Designing a minibinder against a LysR substrate binding domain protein from Entomobacter blattae

Target sequence: MADSSLRVRRICNVRRLLVGSPEYFQKHGRPEHPNDLVHHDCLGYVYLPTPGVWRFIHEQSGETVSVVPSGRLRANNGDALTASLCAGLGIAVQPEFTIWKELETGALEAVMLDWSLPHLTLNAVMPPGTLRPARVMLVTDFLVEELRKALWAYYKYHKNRVFLP

Starting binder sequence: SDDEDDEALLNLFLQMTETDDDDDDDDEEEEVDADDLSNEEAIDMLYDAIKMLENLIKKNPGNKEIVKLLKQLIENAKARIKKLMSQ

Backbone model:
Amino acid sequence: MADSSLRVRRICNVRRLLVGSPEYFQKHGRPEHPNDLVHHDCLGYVYLPTPGVWRFIHEQSGETVSVVPSGRLRANNGDALTASLCAGLGIAVQPEFTIWKELETGALEAVMLDWSLPHLTLNAVMPPGTLRPARVMLVTDFLVEELRKALWAYYKYHKNRVFLP
Amino acid sequence: SDDEDDEALLNLFLQMTETDDDDDDDDEEEEVDADDLSNEEAIDMLYDAIKMLENLIKKNPGNKEIVKLLKQLIENAKARIKKLMSQ
């Protein structure tokens, strides 16, 4: 369909994390299993094809658990969502790089790390064409490499890093 | 041709989707290796990249985190231009 007529260049996979503020977790506890999320204020961000369902995969067993977070059925502004998280109003699933500064400063904390969500893929989408001019390819390659470097500098290999101080 | 190249650069956009599979569809096309560029060619490419990045920011005004990333890349490109010009 639309994808077959456009040129798509994959930039990187983007990990998603369940996050909230330390103050929120001190008051409400830290979830350890996706089913615990029924007891939490889950803030929604809905622009994915399956809004309102968070699908968790247990890293060691491969078990899959899907959760319908409460309050997720409206489109949210990304800035308002981050501010609400930092204010301790709830928890949310977020692309890691969008909150890397908050994770670094400790304003937000990632939890339930033995459960992951399917990654997002960040792509560059280019117009179709019969020719691929060197100039366009040069600039596209630069963009892809710079985005990879910026995300890689934060996105240390996710299997070991999130519980570092 | 320069008009067509400019149009192609302005029509590029970024998209995040859920990963369907291990879709490892690397571009099969021949890529231009940036390591072979002269300083002058690299500077020209960096100016083109800044133009493209500024347009991407216009296309994504409601995604503040993407905009932050794109602005940082613009600053990195500008810093690289200064370094290349000082050589």

Every structure and binding effect described here is computed, and none has been measured.

The first variant combines F13L and D48L. The binder's Phe13 lies in its strand, pairing backbones with the target's Val125 and resting against it, while Asp48, in the second helix, forms a salt bridge with the target's Arg135 and touches Val139. The variant is predicted to engage the target far less strongly than the starting sequence, which remains the working design. No reliable pose emerges. Losing either the aromatic ring or the charge pair could be responsible.

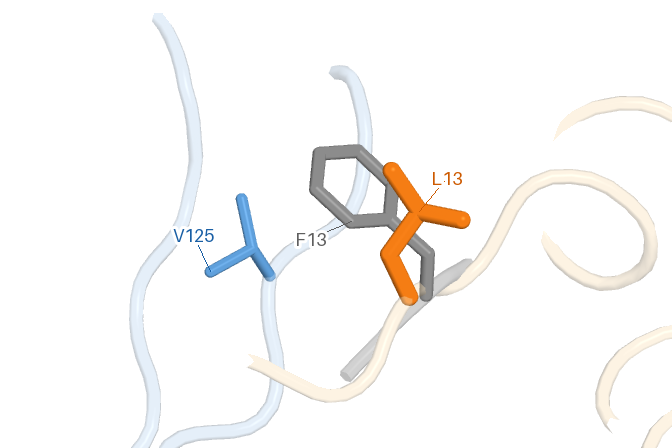
F13L beside the target's Val125, with the old side chain gray, the new one orange and target residues blue. Only one of the repeated predictions is pictured each time, with dashes for its possible hydrogen bonds; some don't hold up in repeat predictions, and the text doesn't count them.

Next come L12Q and M52L. The binder's Leu12, just before the strand, sits against the target's Met126, Thr140 and Leu143, and Met52, in the second helix, touches the target's Val139. This form performs far worse than the working design in the prediction and is dropped. The complex cannot be placed with confidence. A polar amide among largely hydrophobic neighbors is a plausible cause, though the shorter, branched residue at 52 may also fit poorly.

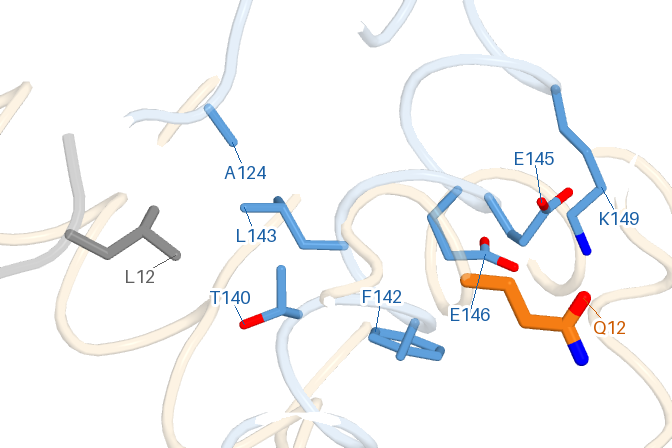
L12Q, laid onto the earlier pose, with target residues including Ala124, Thr140 and Leu143.

A34R changes a binder loop residue that has no persistent contact with the target. Carrying it, the binder is expected to attach more firmly, and this becomes the working design. Arg34 finds no steady partner here either, although the binder's Asn11, Leu12 and Phe13 gain contacts with the target's Thr130, Ala124 and Pro127, respectively. Any benefit seems indirect, and the contacts do not show how it arises.

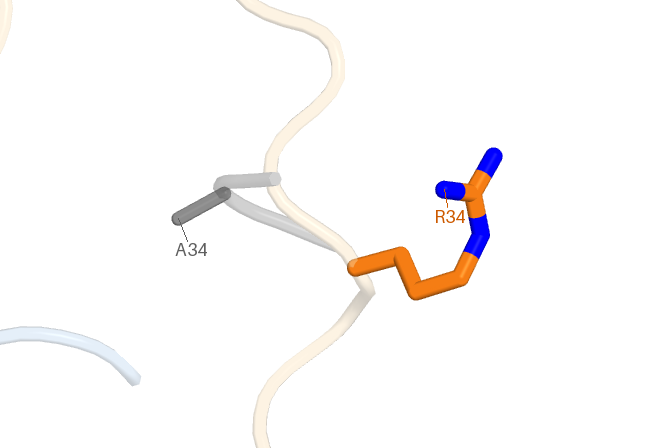
A34R, with the old binder laid onto the new pose and no target residue near enough to draw.

L14S replaces a binder strand residue that lies against the target's Ala124. The variant is modelled to engage less strongly than the working design and is set aside. Ser14 only grazes the target's Asn123, the pose shifts, and the binder's first helix loses contacts with the target's Pro133, Arg135 and Val139. Its Arg80 also comes near the target's like-charged Lys149. Leucine's hydrophobic bulk probably helps seat the strand.

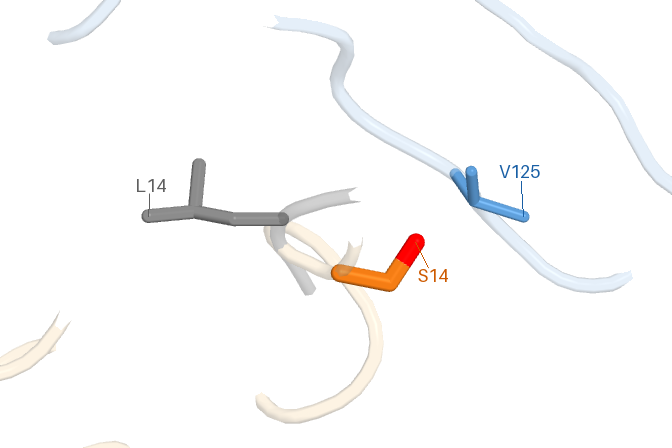
L14S near the target's Val125, with the old binder laid onto the new pose.

E65A falls in the binder's third helix, where the glutamate touches the target's Phe97 and Thr98 and hydrogen bonds to Tyr154. The alanine form is predicted to perform better and becomes the working design. Ala65 keeps the Thr98 contact, while the binder's Asn63 gains a backbone hydrogen bond to the target's Asp79 and its Asp5 reaches Val136. A few contacts elsewhere lapse. A small, helix-favoring residue may let this helix settle better than a carboxylate beside an aromatic ring does.

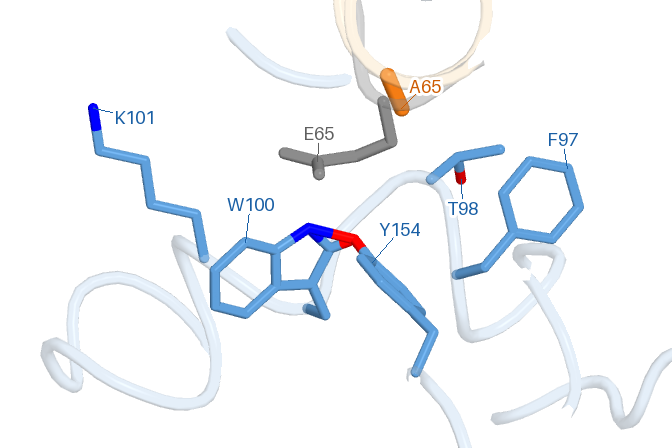
E65A with the target's Phe97, Thr98, Trp100, Lys101 and Tyr154.

L37Q and A65G are tried together. The binder's Leu37 rests on the target's Leu138 from a loop, and Ala65 meets the target's Thr98. With both replacements, the binder is expected to attach far less firmly, so neither is kept. The new residues barely reach those partners, and the binder loses hydrogen bonds from Thr19 to the target's Thr121 backbone and from Asn63 to Asp79. Glutamine gives up a hydrophobic contact and glycine tends to loosen a helix, so either may contribute.

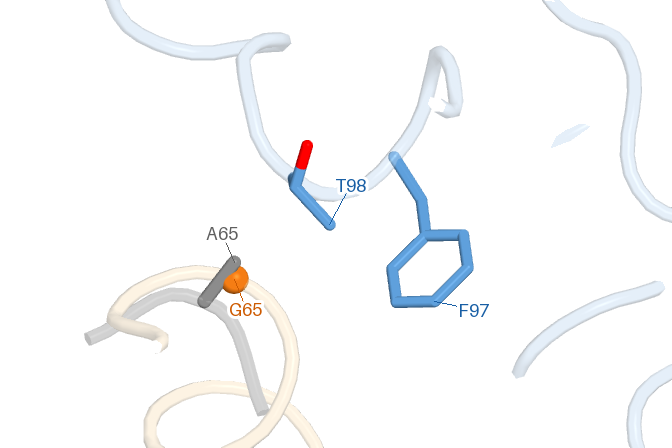
A65G with the target's Phe97 and Thr98.

Another variant pairs L9M with R34E. Leu9, in the binder's first helix, contacts the target's Val136 and Val139. In the current model, the binder's Arg34 touches the target's Leu138 and forms a salt bridge with Glu145. Predicted engagement is weaker than for the working design, which stays. Met9 retains both valine contacts, but Glu34 has no steady partner, and the binder's Leu37 and Met45 lose Leu138. Charge reversal near Glu145 is the likelier culprit, though the methionine is not tested alone.

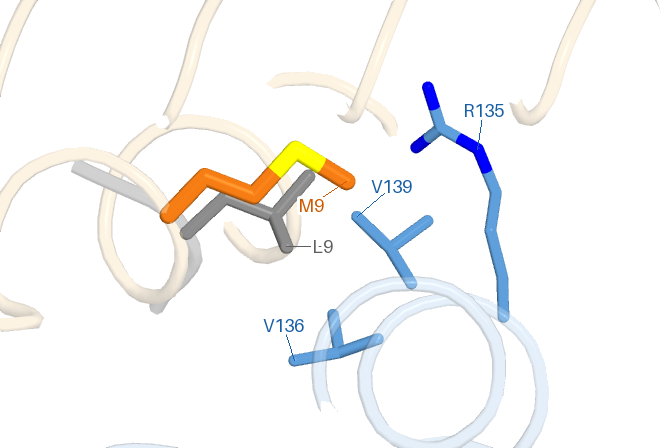
L9M with the target's Arg135, Val136 and Val139.

E29D shortens an acidic binder loop residue that forms a salt bridge with the target's Arg132. This form is computed to perform on a par with the working design and is not adopted. Asp29 makes no lasting contact, suggesting that this bridge from a probably mobile loop is worth little.

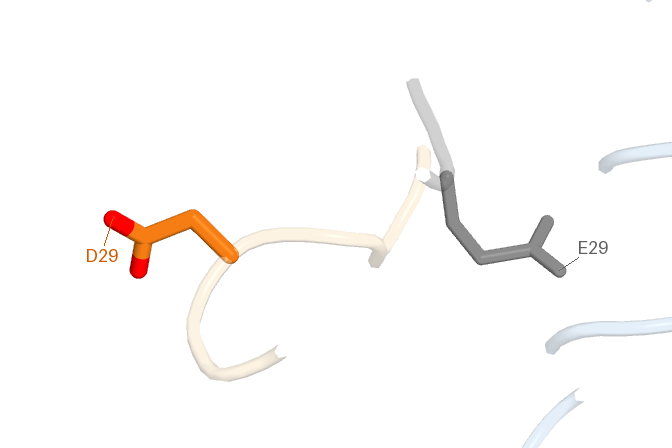
E29D, with the old binder laid onto the new pose and no target residue in drawing range.

D5F alters the binder's first helix, where Asp5 touches the target's Pro133, Arg135 and Val136 and pairs with the arginine's charge. The binder is expected to attach about as firmly, and the working design stands. Phe5 lies against Arg135 and Val136, but the salt bridges from binder positions 5 and 6 disappear, as does Leu9's contact with Val136. Aromatic packing may roughly repay those losses.

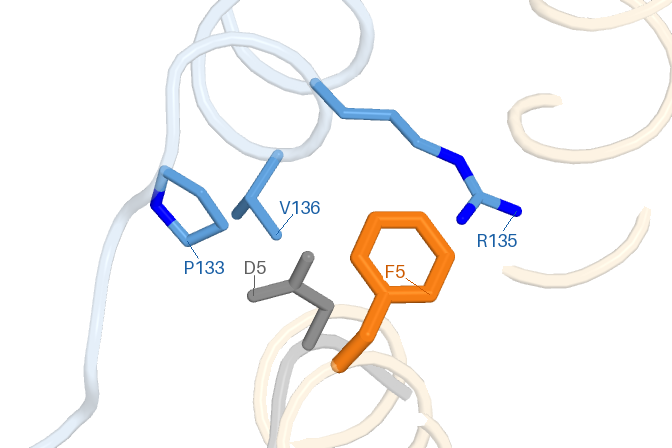
D5F with the target's Pro133, Arg135 and Val136.

D24L replaces a residue in the binder's acidic loop that only brushes the target's Arg10. The variant is predicted to engage about as strongly as the working design and is not retained. Leu24 merely skims the target's Asn13, apparently finding no hydrophobic surface to bury.

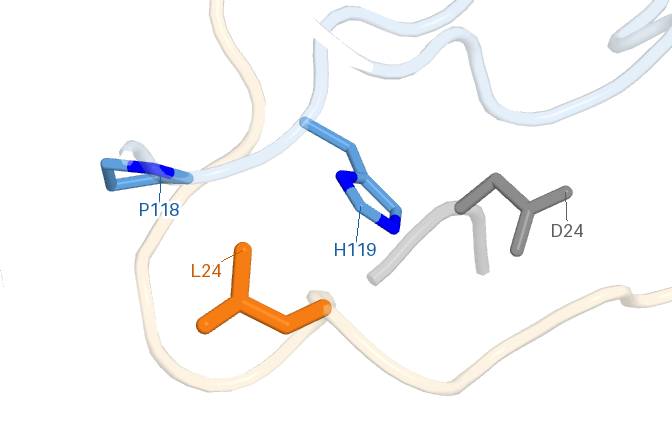
D24L near the target's Pro118 and His119, with the old binder laid onto the new pose.

D48E lengthens the binder side chain that bridges to the target's Arg135 and touches Val139. In the prediction this form performs far worse than the working design, and it is discarded. Glu48 preserves both interactions, yet the binder's Asp5 stops packing against the target's Arg135 and Val136, and its Ala8 loses Val136. The extra methylene may disturb the seating of the first helix. Together with the earlier variant containing D48L, this suggests that length matters here, perhaps along with charge.

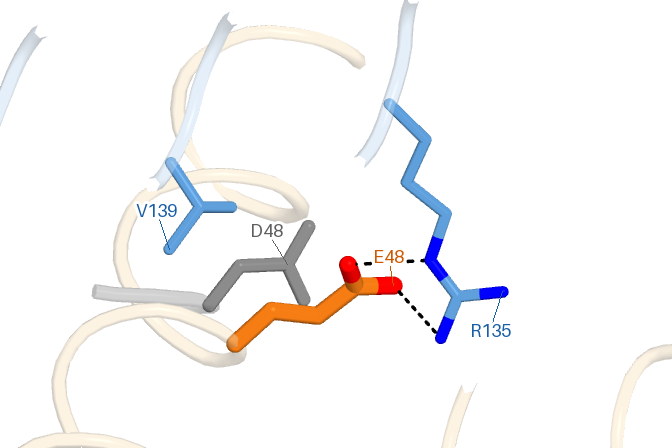
D48E with the target's Arg135 and Val139.

E31N removes a charge from the binder's loop, where Glu31 is in marginal contact with the target's Asp141. Attachment is modelled as about equally firm, leaving the working design unchanged. Asn31 has no steady contact, and any repulsion between the acids was probably too small to matter.

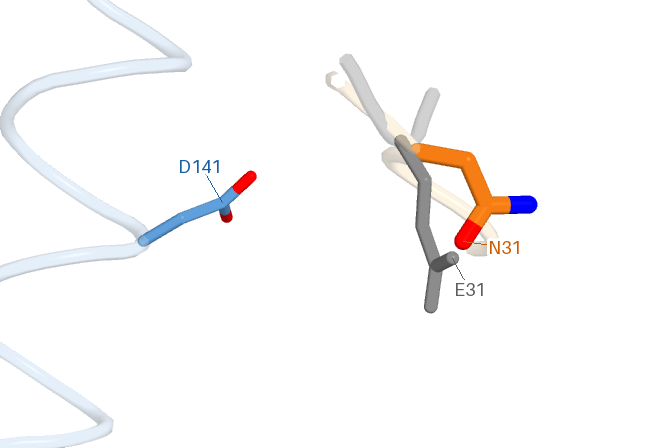
E31N with the target's Asp141.

K68E and L73V both lie in the binder's third helix. Lys68 has no regular partner, while Leu73 sits against the target's Glu146 and Leu147. The variant is predicted to engage more strongly and becomes the working design. Glu68 forms a salt bridge with the target's Lys101, and Val73 contacts Phe142 and Glu146. The binder's Leu69 moves from the target's Leu147 to Phe97, its Leu14 picks up Leu147, and its Asn76 hydrogen bonds to Glu146. Complementary charge and repacking around a smaller side chain could both help, and their effects cannot be separated.

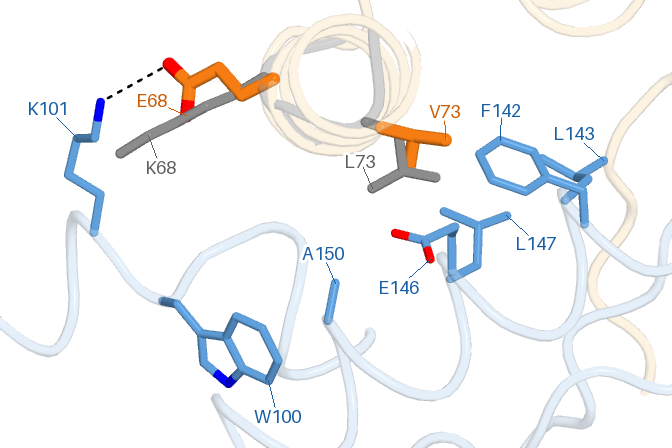
L73V and K68E with target residues including Lys101, Phe142, Glu146 and Leu147.

E31N is tried again on this background, where the binder's Glu31 has no persistent target contact. The form is computed to perform on a par with the working design and is left out. Asn31 is equally unengaged, consistent with a position outside the interface.

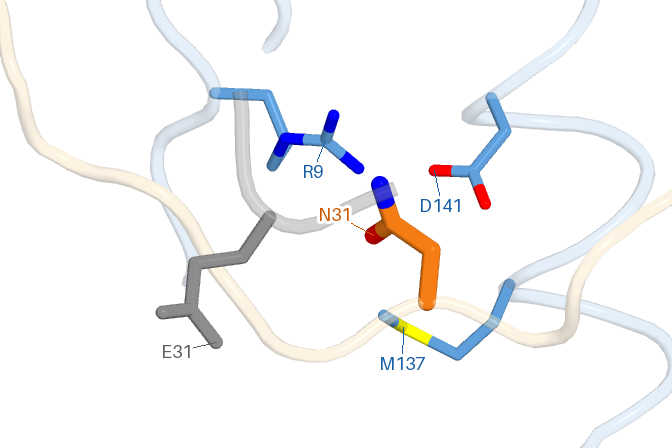
E31N near the target's Arg9, Met137 and Asp141, with the old binder laid onto the new pose.

D22L changes another binder loop residue without a steady partner. The binder is expected to attach with much the same firmness, so the working design is kept. Leu22 also makes no stable contact, and a new one between the binder's Leu56 and the target's Leu143 brings no evident benefit.

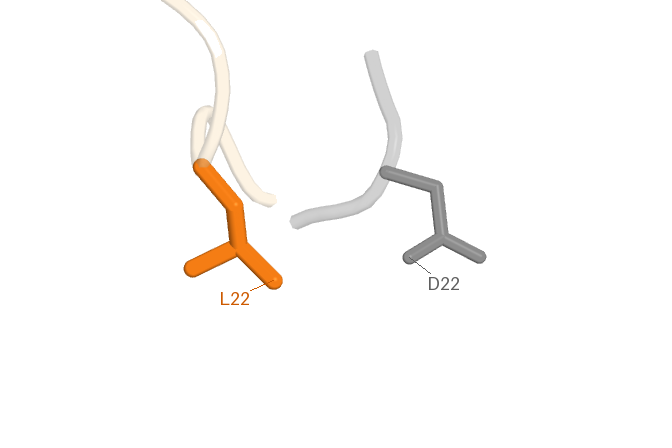
D22L, with the old binder laid onto the new pose and no target residue close enough to show.

A8G removes a methyl group in the binder's first helix that lightly touches the target's Pro127 and Val136. The variant is predicted to engage far less strongly than the working design and is dropped. Gly8 has no steady contact, the binder's Asp2 loses its backbone hydrogen bond to the target's Arg135, and its Asp5 no longer packs against Arg135 or Val136. Despite some contacts gained elsewhere, glycine probably costs this short helix too much stability.

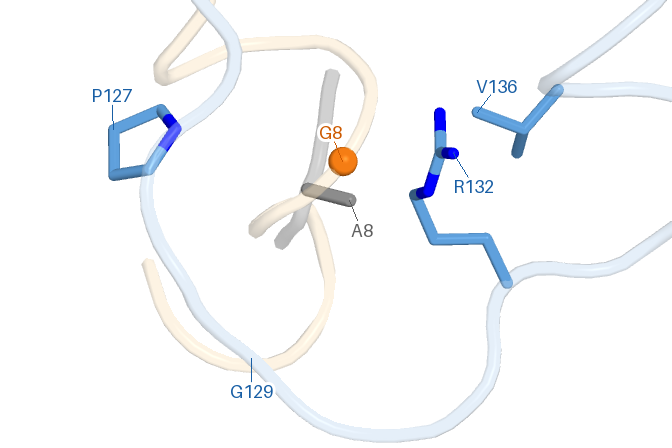
A8G with the target's Pro127, Gly129, Arg132 and Val136.

The best design overall carries A34R, E65A, K68E and L73V. It is predicted to bind far better than the starting design, with a confidently modelled interface.

Final binder sequence: SDDEDDEALLNLFLQMTETDDDDDDDDEEEEVDRDDLSNEEAIDMLYDAIKMLENLIKKNPGNKAIVELLKQVIENAKARIKKLMSQ

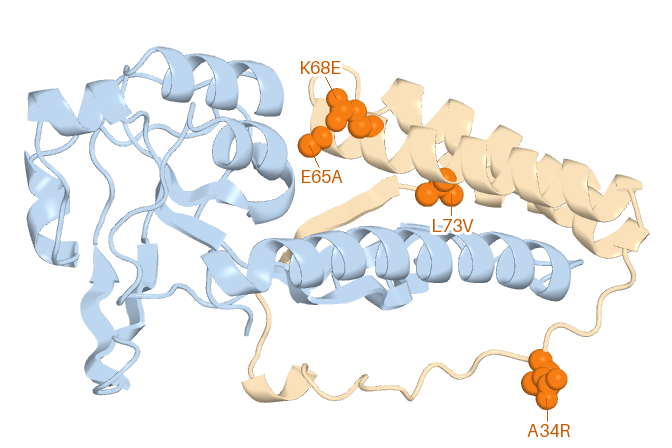
The final complex, with the target pale blue, the binder pale orange and side chains that differ from the start as orange spheres.

The predictions favor a binder whose residues 13 to 19 pair backbones with the target's strand edge, from Val125 to His119, with hydrophobic side chains alongside. Binder Leu12 meets the target's Met126 and Leu143, Phe13 meets Val125, Leu14 meets Ala124 and Leu147, and Met16 meets Phe97, Leu120 and Leu122. The target's helical surface at Val136, Leu138, Val139 and Phe142 takes further nonpolar residues, notably binder Leu9, Leu37, Met45, Leu46 and Met52.

Around this core, the models favor acids near the target's Arg135, specifically aspartate at binder position 48, although position 5 tolerates phenylalanine. They prefer alanine at binder position 65 against the target's Phe97 and Thr98, and glutamate at 68, facing the target's Lys101, together with valine at 73. Arginine is preferred at 34, though its contacts vary between models. The replacements tried at loop positions 22, 24, 29 and 31 matter little. The predictions argue against glycine in the contacting helices, polar residues at hydrophobic contacts and a longer acid at 48, with the clearest evidence coming from A8G, L14S and D48E, each tested alone.